Nanobody substitutions against a DUF1327 domain-containing protein

The target was a DUF1327 domain-containing protein from Enterobacteriaceae.

Target sequence: MNLQALKQALKPKLNETKIDGFTVYIHRPSIKDASNCTTLEAVLVYCVKDENGKPIFALEDDNDLINVSEIDQVLANEIYIKVLALISTEDEVDSTEKK

Starting nanobody, numbered sequentially rather than by an antibody scheme: EVQLVESGGGLVQPGGSLRLSCAASGRSLRGLILAWYRQAPGKGRELVAGISGMRQTNYADSVKGRFTISRDNAKNTLYLQMNSLRPEDTAVYYCAAVEPGSKGVDELTAEDYDYWGQGTLVTVSS

This is the structural model for those sequences.
């Protein structure tokens, strides 16, 4: 088995979508980023990319990125819901199983 | 704009189990941060458990290991499985919801939640 090919196959897959006519790329968080995805704002920062796989949003003011706290709430929620749709299909099983 | 209705409360003996349901109408629960709160007579409301749209959970210490919060977005319903019930679990249980934003489920307080059900009574007594 080629570990480099497996590593690439296991990376979060970018999914093209459109928000208000603009193309963005959403994905499920990596394991590293999942613990940081505790808010809508964090999900947008970690799970939304441009066409080059680069972040679009930041949690604070940034010269190169959009401060996520300043975007339209309806558009922010639309992006967030699209990321959630990548993660689950309305499964009622949670991460804390009874032992 | 979302209406929340709890059910499943009742009288149960210590050590027993109940499953509470919170059915939503008017809009989808998908993406909302959801929680169960409870209020015993003469007490304030206290958090029991919360769950985010990412299914991250937060439990009060008094219920950890005994209660399990879950959500079924397809059925538009929030659940609370309560096991090993104790008399101190006696309370009115409320379903609550809020739009996600800058706070995670572990950072929210009762004042942050915008939508509330009318409650379902759970009585744990022999």
């Amino acid at each position: 088995m080629n570990l480099q090919a497996l590593k690439q196959a296991l990376k979060p897959k970018l999914n093209e979508t459109k928000i208000d006519g603009f193309t963005v790329y959403i994905h499920r968080p990596s394991i590293k980023d999942a613990s940081n995805c505790t808010t809508l704002e964090a999900v947008l920062v970690y799970c939304v990319k441009d066409e080059n796989g680069k972040p679009i949003f930041a949690l604070e003011d940034d010269n190169d990125l959009i401060n996520v706290s300043e975007i339209d709430q309806v558009l922010a929620n639309e992006i967030y819901i699209k990321v959630l749709a990548l993660i689950s299909t309305e499964d009622e099983v949670d991460s804390t199983e009874k032992k | 704009e979302v209406q929340l209705v709890e059910s499943g409360g009742g009288l149960v003996q210590p050590g027993g189990s109940l499953r509470l349901s919170c059915a939503a109408s008017g809009r989808s629960l998908r993406g909302l941060i959801l929680a169960w709160y409870r209020q015993a007579p003469g007490k304030g409301r206290e958090l029991v458990a919360g769950i985010s749209g990412m299914r991250q959970t937060n439990y009060a210490d008094s219920v950890k290991g005994r209660f399990t919060i879950s959500r079924d977005n397809a059925k538009n319903t929030l659940y609370l499985q309560m096991n090993s019930l104790r008399p101190e679990d006696t309370a009115v249980y409320y379903c609550a919801a809020v739009e996600p934003g800058s706070k995670g489920v572990d950072e929210l307080t009762a004042e942050d939640y915008d939508y509330w059900g009318q409650g379902t009574l759970v009585t744990v007594s022999s």

All structures and outcomes were computed, and none was measured by experiment.

Mutant 1. E107Y was expected to weaken binding relative to the starting design. In CDR3, E107 had only grazed target T39, yet with tyrosine the complex could not be modelled reliably. So faint a contact did not explain the loss.

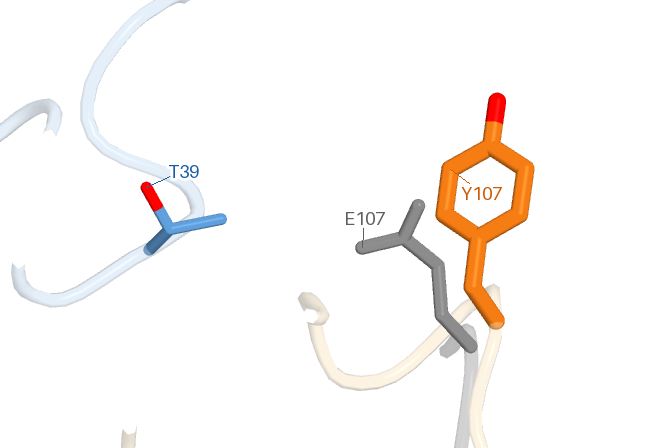
E107Y beside target T39, with the old side chain in gray, the new one in orange and the target in blue. Throughout, dashed lines are the polar contacts of just the one model drawn; only those that persist from model to model count as bonds in the text.

Mutant 2. For R30F, the prediction was that binding improved. In CDR1, arginine had rested against target I81 alone, whereas phenylalanine reached I81, L84, S88 and T96. The ring probably suited this partly hydrophobic patch better than a charged group did. Elsewhere, binder S28 met target T96, while target E92 gained a salt bridge from binder R55 and packing from binder N73. R30F was carried forward.

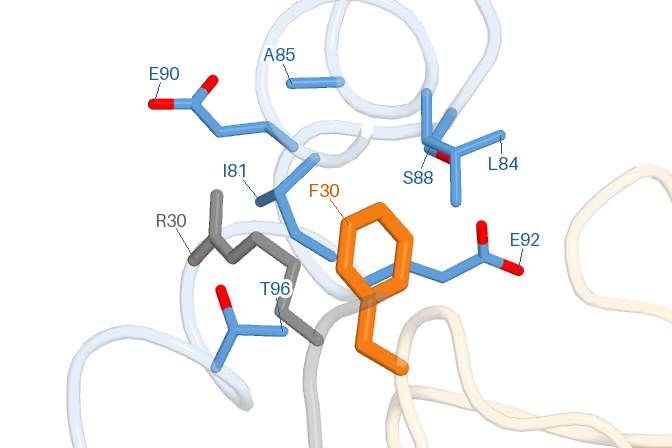
R30F among target I81, L84, S88, E92 and T96.

Mutant 3. Applied to this binder, G104S was predicted to be beneficial. The CDR3 glycine had skimmed target T38 and T39, and serine settled against T38, although binder S28 lost its contact with target T96. A small polar side chain plausibly fitted this threonine-bearing loop. G104S was kept alongside R30F.

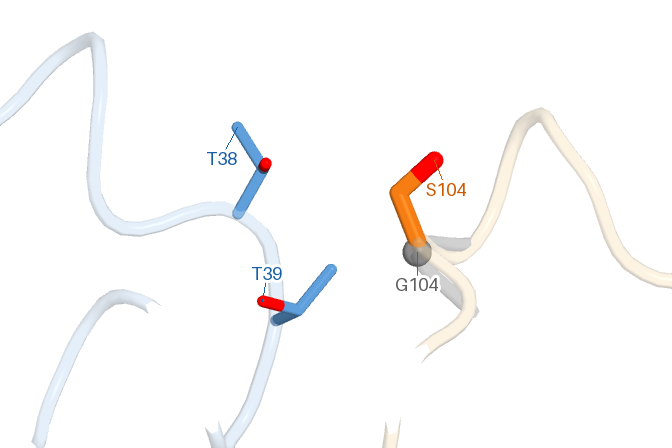
G104S beside target T38 and T39.

Mutant 4. Against the best design so far, P100L was predicted to give a better binder. Leucine kept the CDR3 proline's contacts with target L40 and Y80 and added T39, perhaps filling this largely hydrophobic site more fully. The backbone of binder G31 gained a hydrogen bond to target Y80, and binder S28 regained target T96. Binder M54 exchanged target L84 for C37, and binder S102 stopped packing against target E41. P100L joined R30F and G104S.

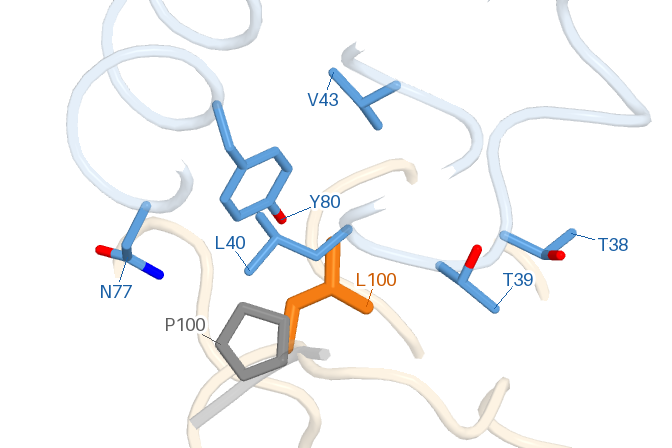
P100L among target T39, L40, V43 and Y80.

Mutant 5. R55Y was expected to weaken binding. The CDR2 arginine had formed a salt bridge with target E92, while tyrosine merely brushed V93. The nanobody shifted, with its S28 and F30 leaving target T96 and its M54 trading target I87 for Y80. Losing the charge pair was a likely cause, and R55 stayed.

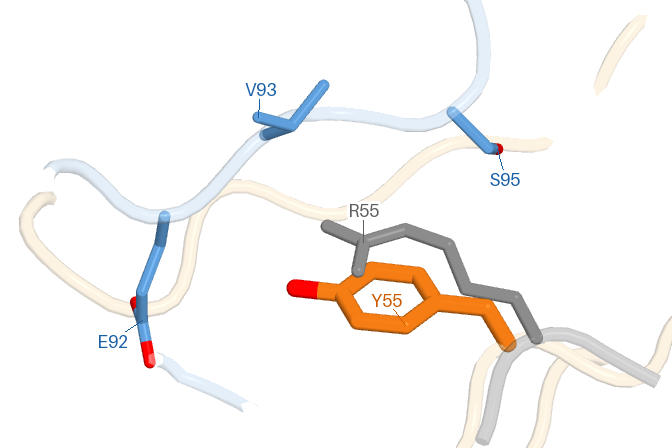
R55Y near target E92, V93 and S95.

Mutant 6. The computed takeaway for G31M was that binding deteriorated sharply. The backbone of this CDR1 glycine had hydrogen-bonded to target Y80, and with methionine no dependable binding mode emerged. Such a close backbone approach may have left little room for a side chain. G31 was retained.

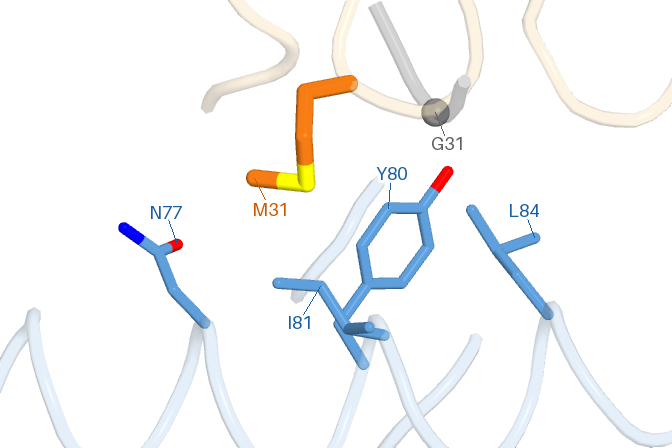
G31M among target N77, Y80, I81 and L84.

Mutant 7. In this binder, G101L was predicted to be highly detrimental. G101 in CDR3 had shared a backbone-to-backbone hydrogen bond with target L40, and the mutant could not be placed with confidence. Leucine presumably crowded that pairing or disfavored a loop shape open to glycine, which was kept.

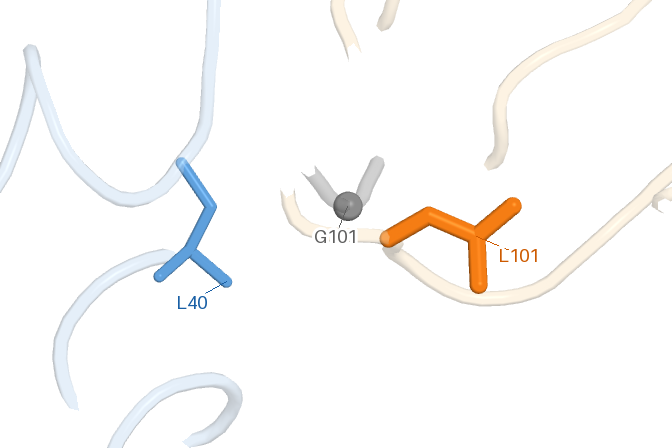
G101L beside target L40.

Mutant 8. Compared with the best design so far, G31D was predicted to make a poorer binder. Aspartate lay against target Y80 and I81, but the backbone hydrogen bond to Y80 disappeared. Binder S28 and F30 lost target T96, binder R55 moved its salt bridge from target E92 to D91, and binder M54 picked up target P29 and Y80. The new contacts apparently could not offset those losses and a charge beside hydrophobic residues. G31D was dropped.

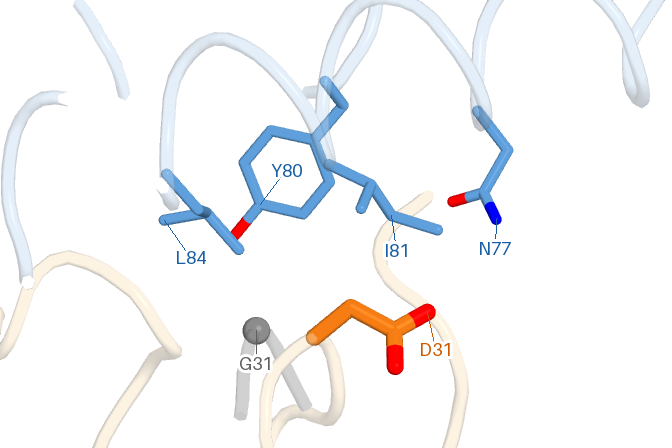
G31D among target N77, Y80, I81 and L84.

Mutant 9. S28F was expected to weaken binding greatly. The CDR1 serine had sat against target T96, and phenylalanine left the binding geometry unresolved. The ring was probably too bulky for that spot, and serine stayed.

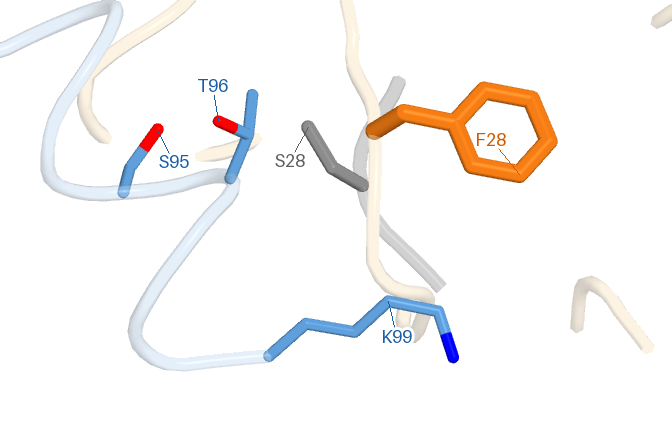
S28F overlaid on the earlier design's pose, near target S95, T96 and K99.

Mutant 10. With F30I, modelled binding deteriorated. Phenylalanine had covered target I81, L84, S88 and T96, but isoleucine only grazed I81 and L84. As the nanobody shifted, its S28 lost target T96, its M54 lost target I87, and its R55 switched from target E92 to D91. Hydrophobicity alone seemed insufficient, and F30 remained.

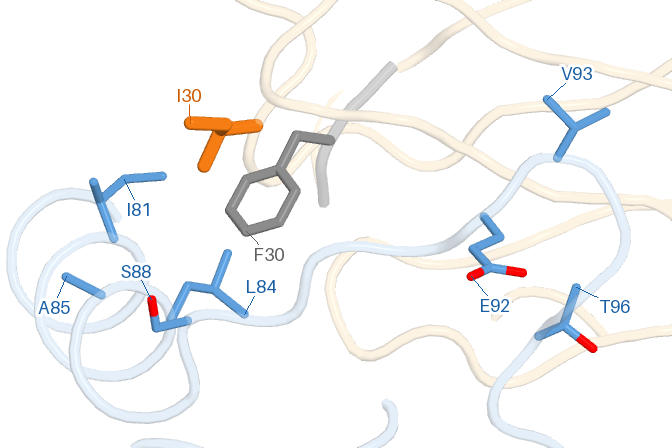
F30I among target I81, L84, S88 and T96.

Mutant 11. Applied to this binder, F30L was predicted to be strongly detrimental. Leucine held target I81 and L84 but missed S88 and T96. Binder S28 also lost target T96, and the backbones of binder G31 and N73 lost their hydrogen bonds to target Y80 and S95, respectively. As with isoleucine, this suggested that the ring's reach and flat shape supported neighboring contacts. F30 was kept.

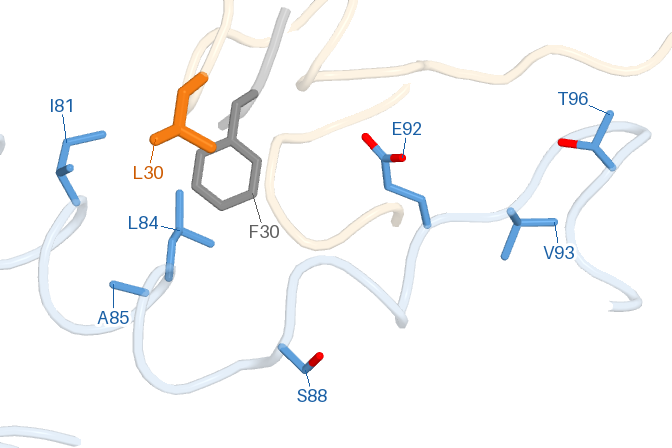
F30L among target I81, L84, S88 and T96.

Mutant 12. Against the best design so far, S104G was predicted to leave binding about the same. Restoring glycine reduced the packing against target T38 to glancing contacts with T38 and T39. Serine's earlier advantage was not evident with L100 now in the binder, and the contacts did not show why. S104 stayed.

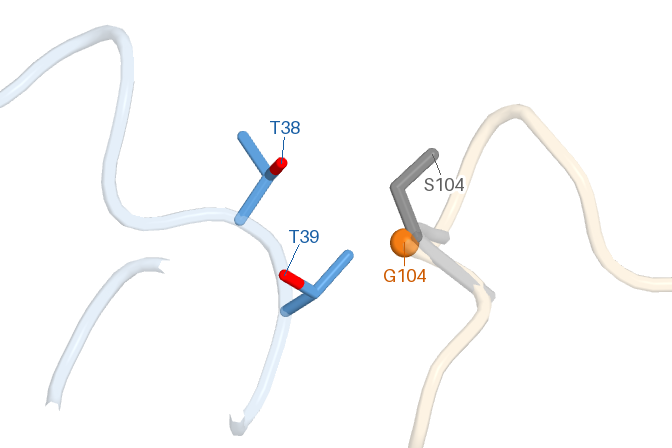
S104G beside target T38 and T39.

Mutant 13. R27L was expected to leave binding much as it was. The CDR1 arginine had scarcely reached target K99, and leucine made no lasting contact, while binder S28 lost target T96. Position 27 appeared peripheral, and the substitution was not adopted.

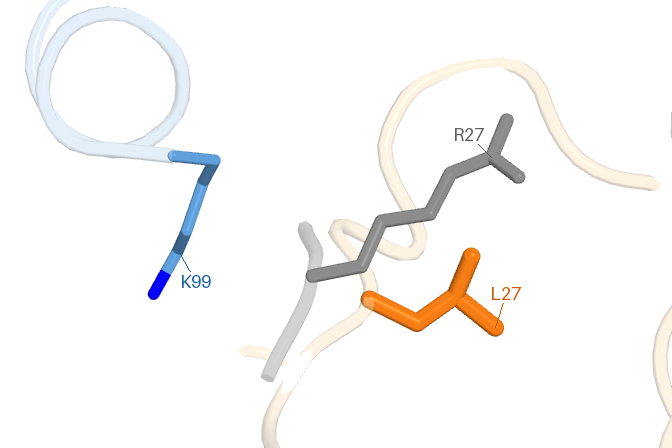
R27L near target K99.

Mutant 14. For S28T, the prediction was that binding held steady. Threonine rested against target T96 as serine had, suggesting room for an extra methyl group, though not for the ring tried earlier. With no clear gain, S28 was retained.

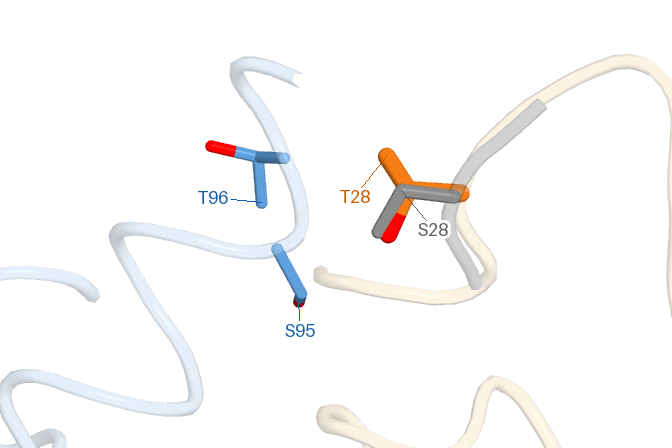
S28T beside target S95 and T96.

Mutant 15. In this binder, L100R was predicted to be very harmful to binding. Leucine had nestled against target T39, L40 and Y80, whereas arginine yielded no reliable complex. A long, charged side chain likely suited this site poorly, since both proline and leucine had offered it a nonpolar surface. L100 stayed.

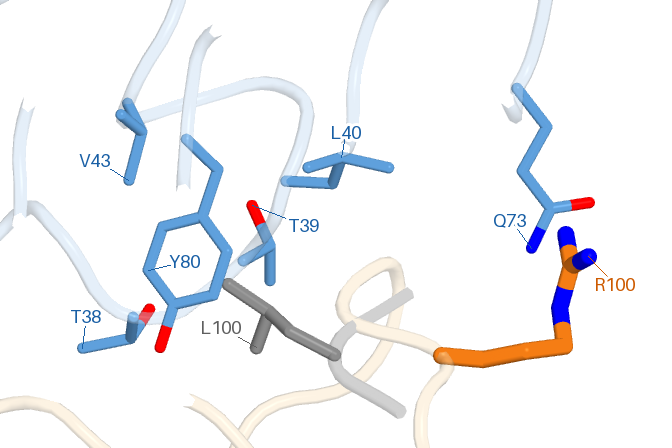
L100R overlaid on the earlier design's pose, among target T39, L40, V43 and Y80.

Mutant 16. Relative to the best design so far, G53F was predicted to make a far poorer binder. This CDR2 glycine had lightly touched target Y80 and L84, and the mutant had no well-defined placement. The gap was perhaps too narrow for a ring, despite its hydrophobic lining. G53F was dropped.

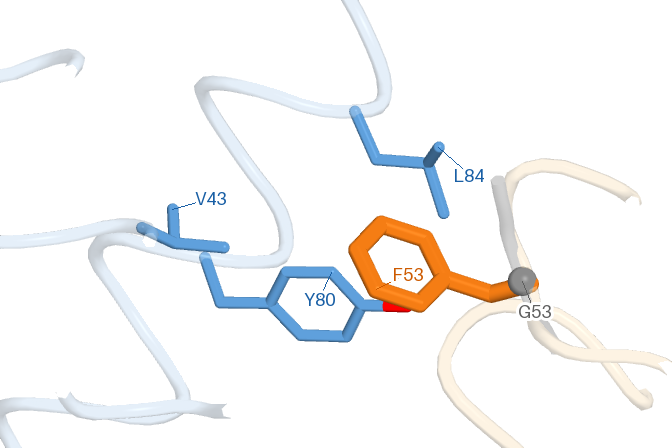
G53F overlaid on the earlier design's pose, near target V43, Y80 and L84.

Mutant 17. G53I was expected to weaken binding severely. Glycine's faint contacts with target Y80 and L84 again gave way to an uncertain complex. The shared result for aromatic and branched side chains pointed to limited space or a need for glycine's backbone flexibility. G53 remained.

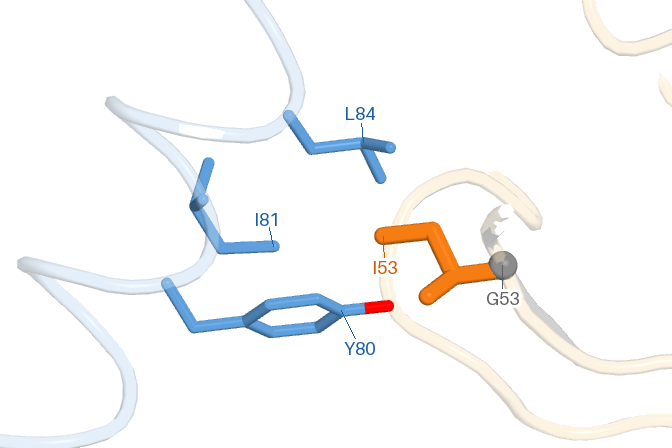
G53I overlaid on the earlier design's pose, near target Y80, I81 and L84.

Mutant 18. With G31F, computed binding deteriorated steeply. Glycine's backbone had bonded to target Y80, but phenylalanine gave no trustworthy arrangement. Together with methionine and aspartate, this suggested that added side chains disrupted the close approach, with larger ones costing more. G31 was kept.

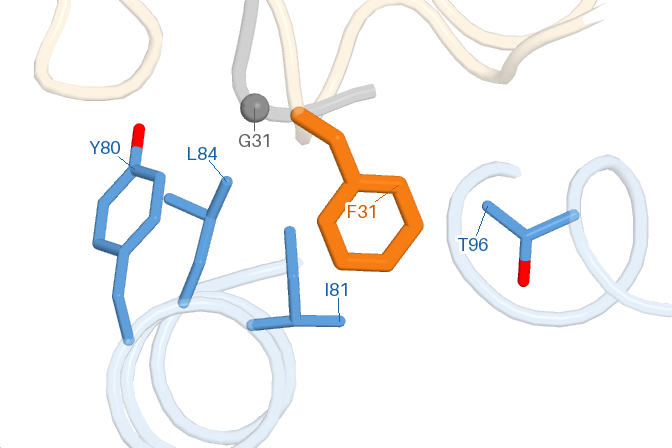
G31F overlaid on the earlier design's pose, among target Y80, I81, L84 and T96.

Mutant 19. Applied to this binder, S104N was predicted to be detrimental. Asparagine still leaned on target T38, but Q56 in the binder's CDR2 lost its hydrogen bond to the backbone of target C37. Being larger than serine or glycine, asparagine may have disturbed Q56, which also contacted target T38. S104N was not adopted.

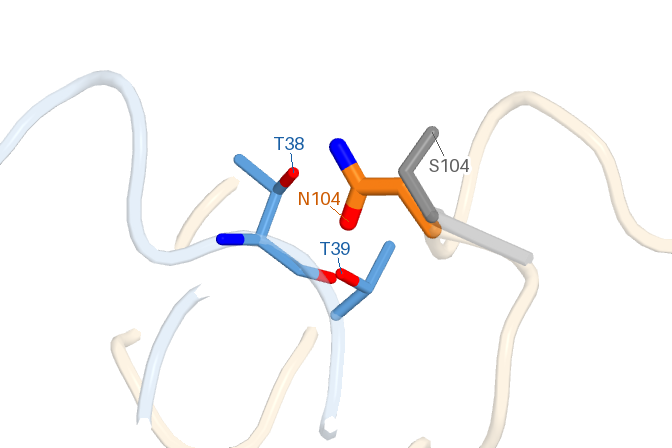
S104N beside target T38 and T39.

The best design overall was mutant 4, which carried R30F, P100L and G104S and was predicted to bind far better than the start, with a confidently modelled interface.

Final sequence: EVQLVESGGGLVQPGGSLRLSCAASGRSLFGLILAWYRQAPGKGRELVAGISGMRQTNYADSVKGRFTISRDNAKNTLYLQMNSLRPEDTAVYYCAAVELGSKSVDELTAEDYDYWGQGTLVTVSS

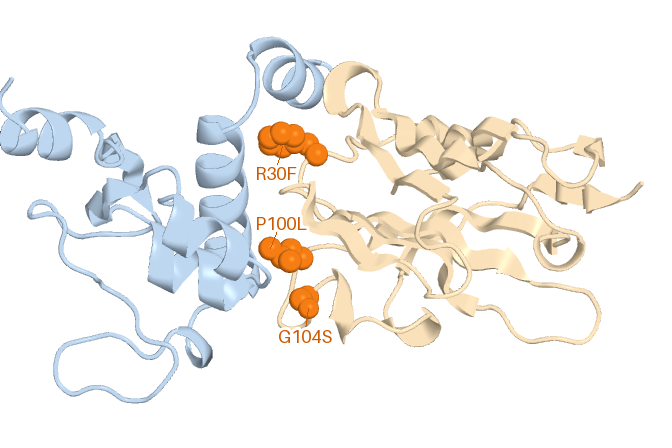
The final complex, with the target in pale blue, the binder in pale orange and the side chains that differ from the start as orange spheres.

For this target, the predictions favored two hydrophobic anchors on the binder: phenylalanine at 30, spanning target I81, L84, S88 and T96, and leucine at 100, against target T39, L40 and Y80. They also favored arginine at 55, opposite target E92, and glycine at 31, 53 and 101, with the backbones of 31 and 101 hydrogen-bonding to target Y80 and L40. Small residues suited binder positions 28 (serine or threonine) and 104 (serine or, in the final background, glycine), while 27 tolerated leucine.

Further contacts came from binder positions that were never varied: M54 against target C37 and I87, A74 against target D91, and hydrogen bonds from Q56 to target A34 and C37, from N73 to target E92 and S95, and from S102 to target E41.

The predictions disfavored replacing the binder's ring at 30 with an aliphatic side chain, placing arginine at 100, giving up the salt bridge at 55, putting tyrosine at 107, or adding much bulk at 28 or 104. Most consistently, they favored leaving binder G31, G53 and G101 alone, even where hydrophobic target residues lay within reach.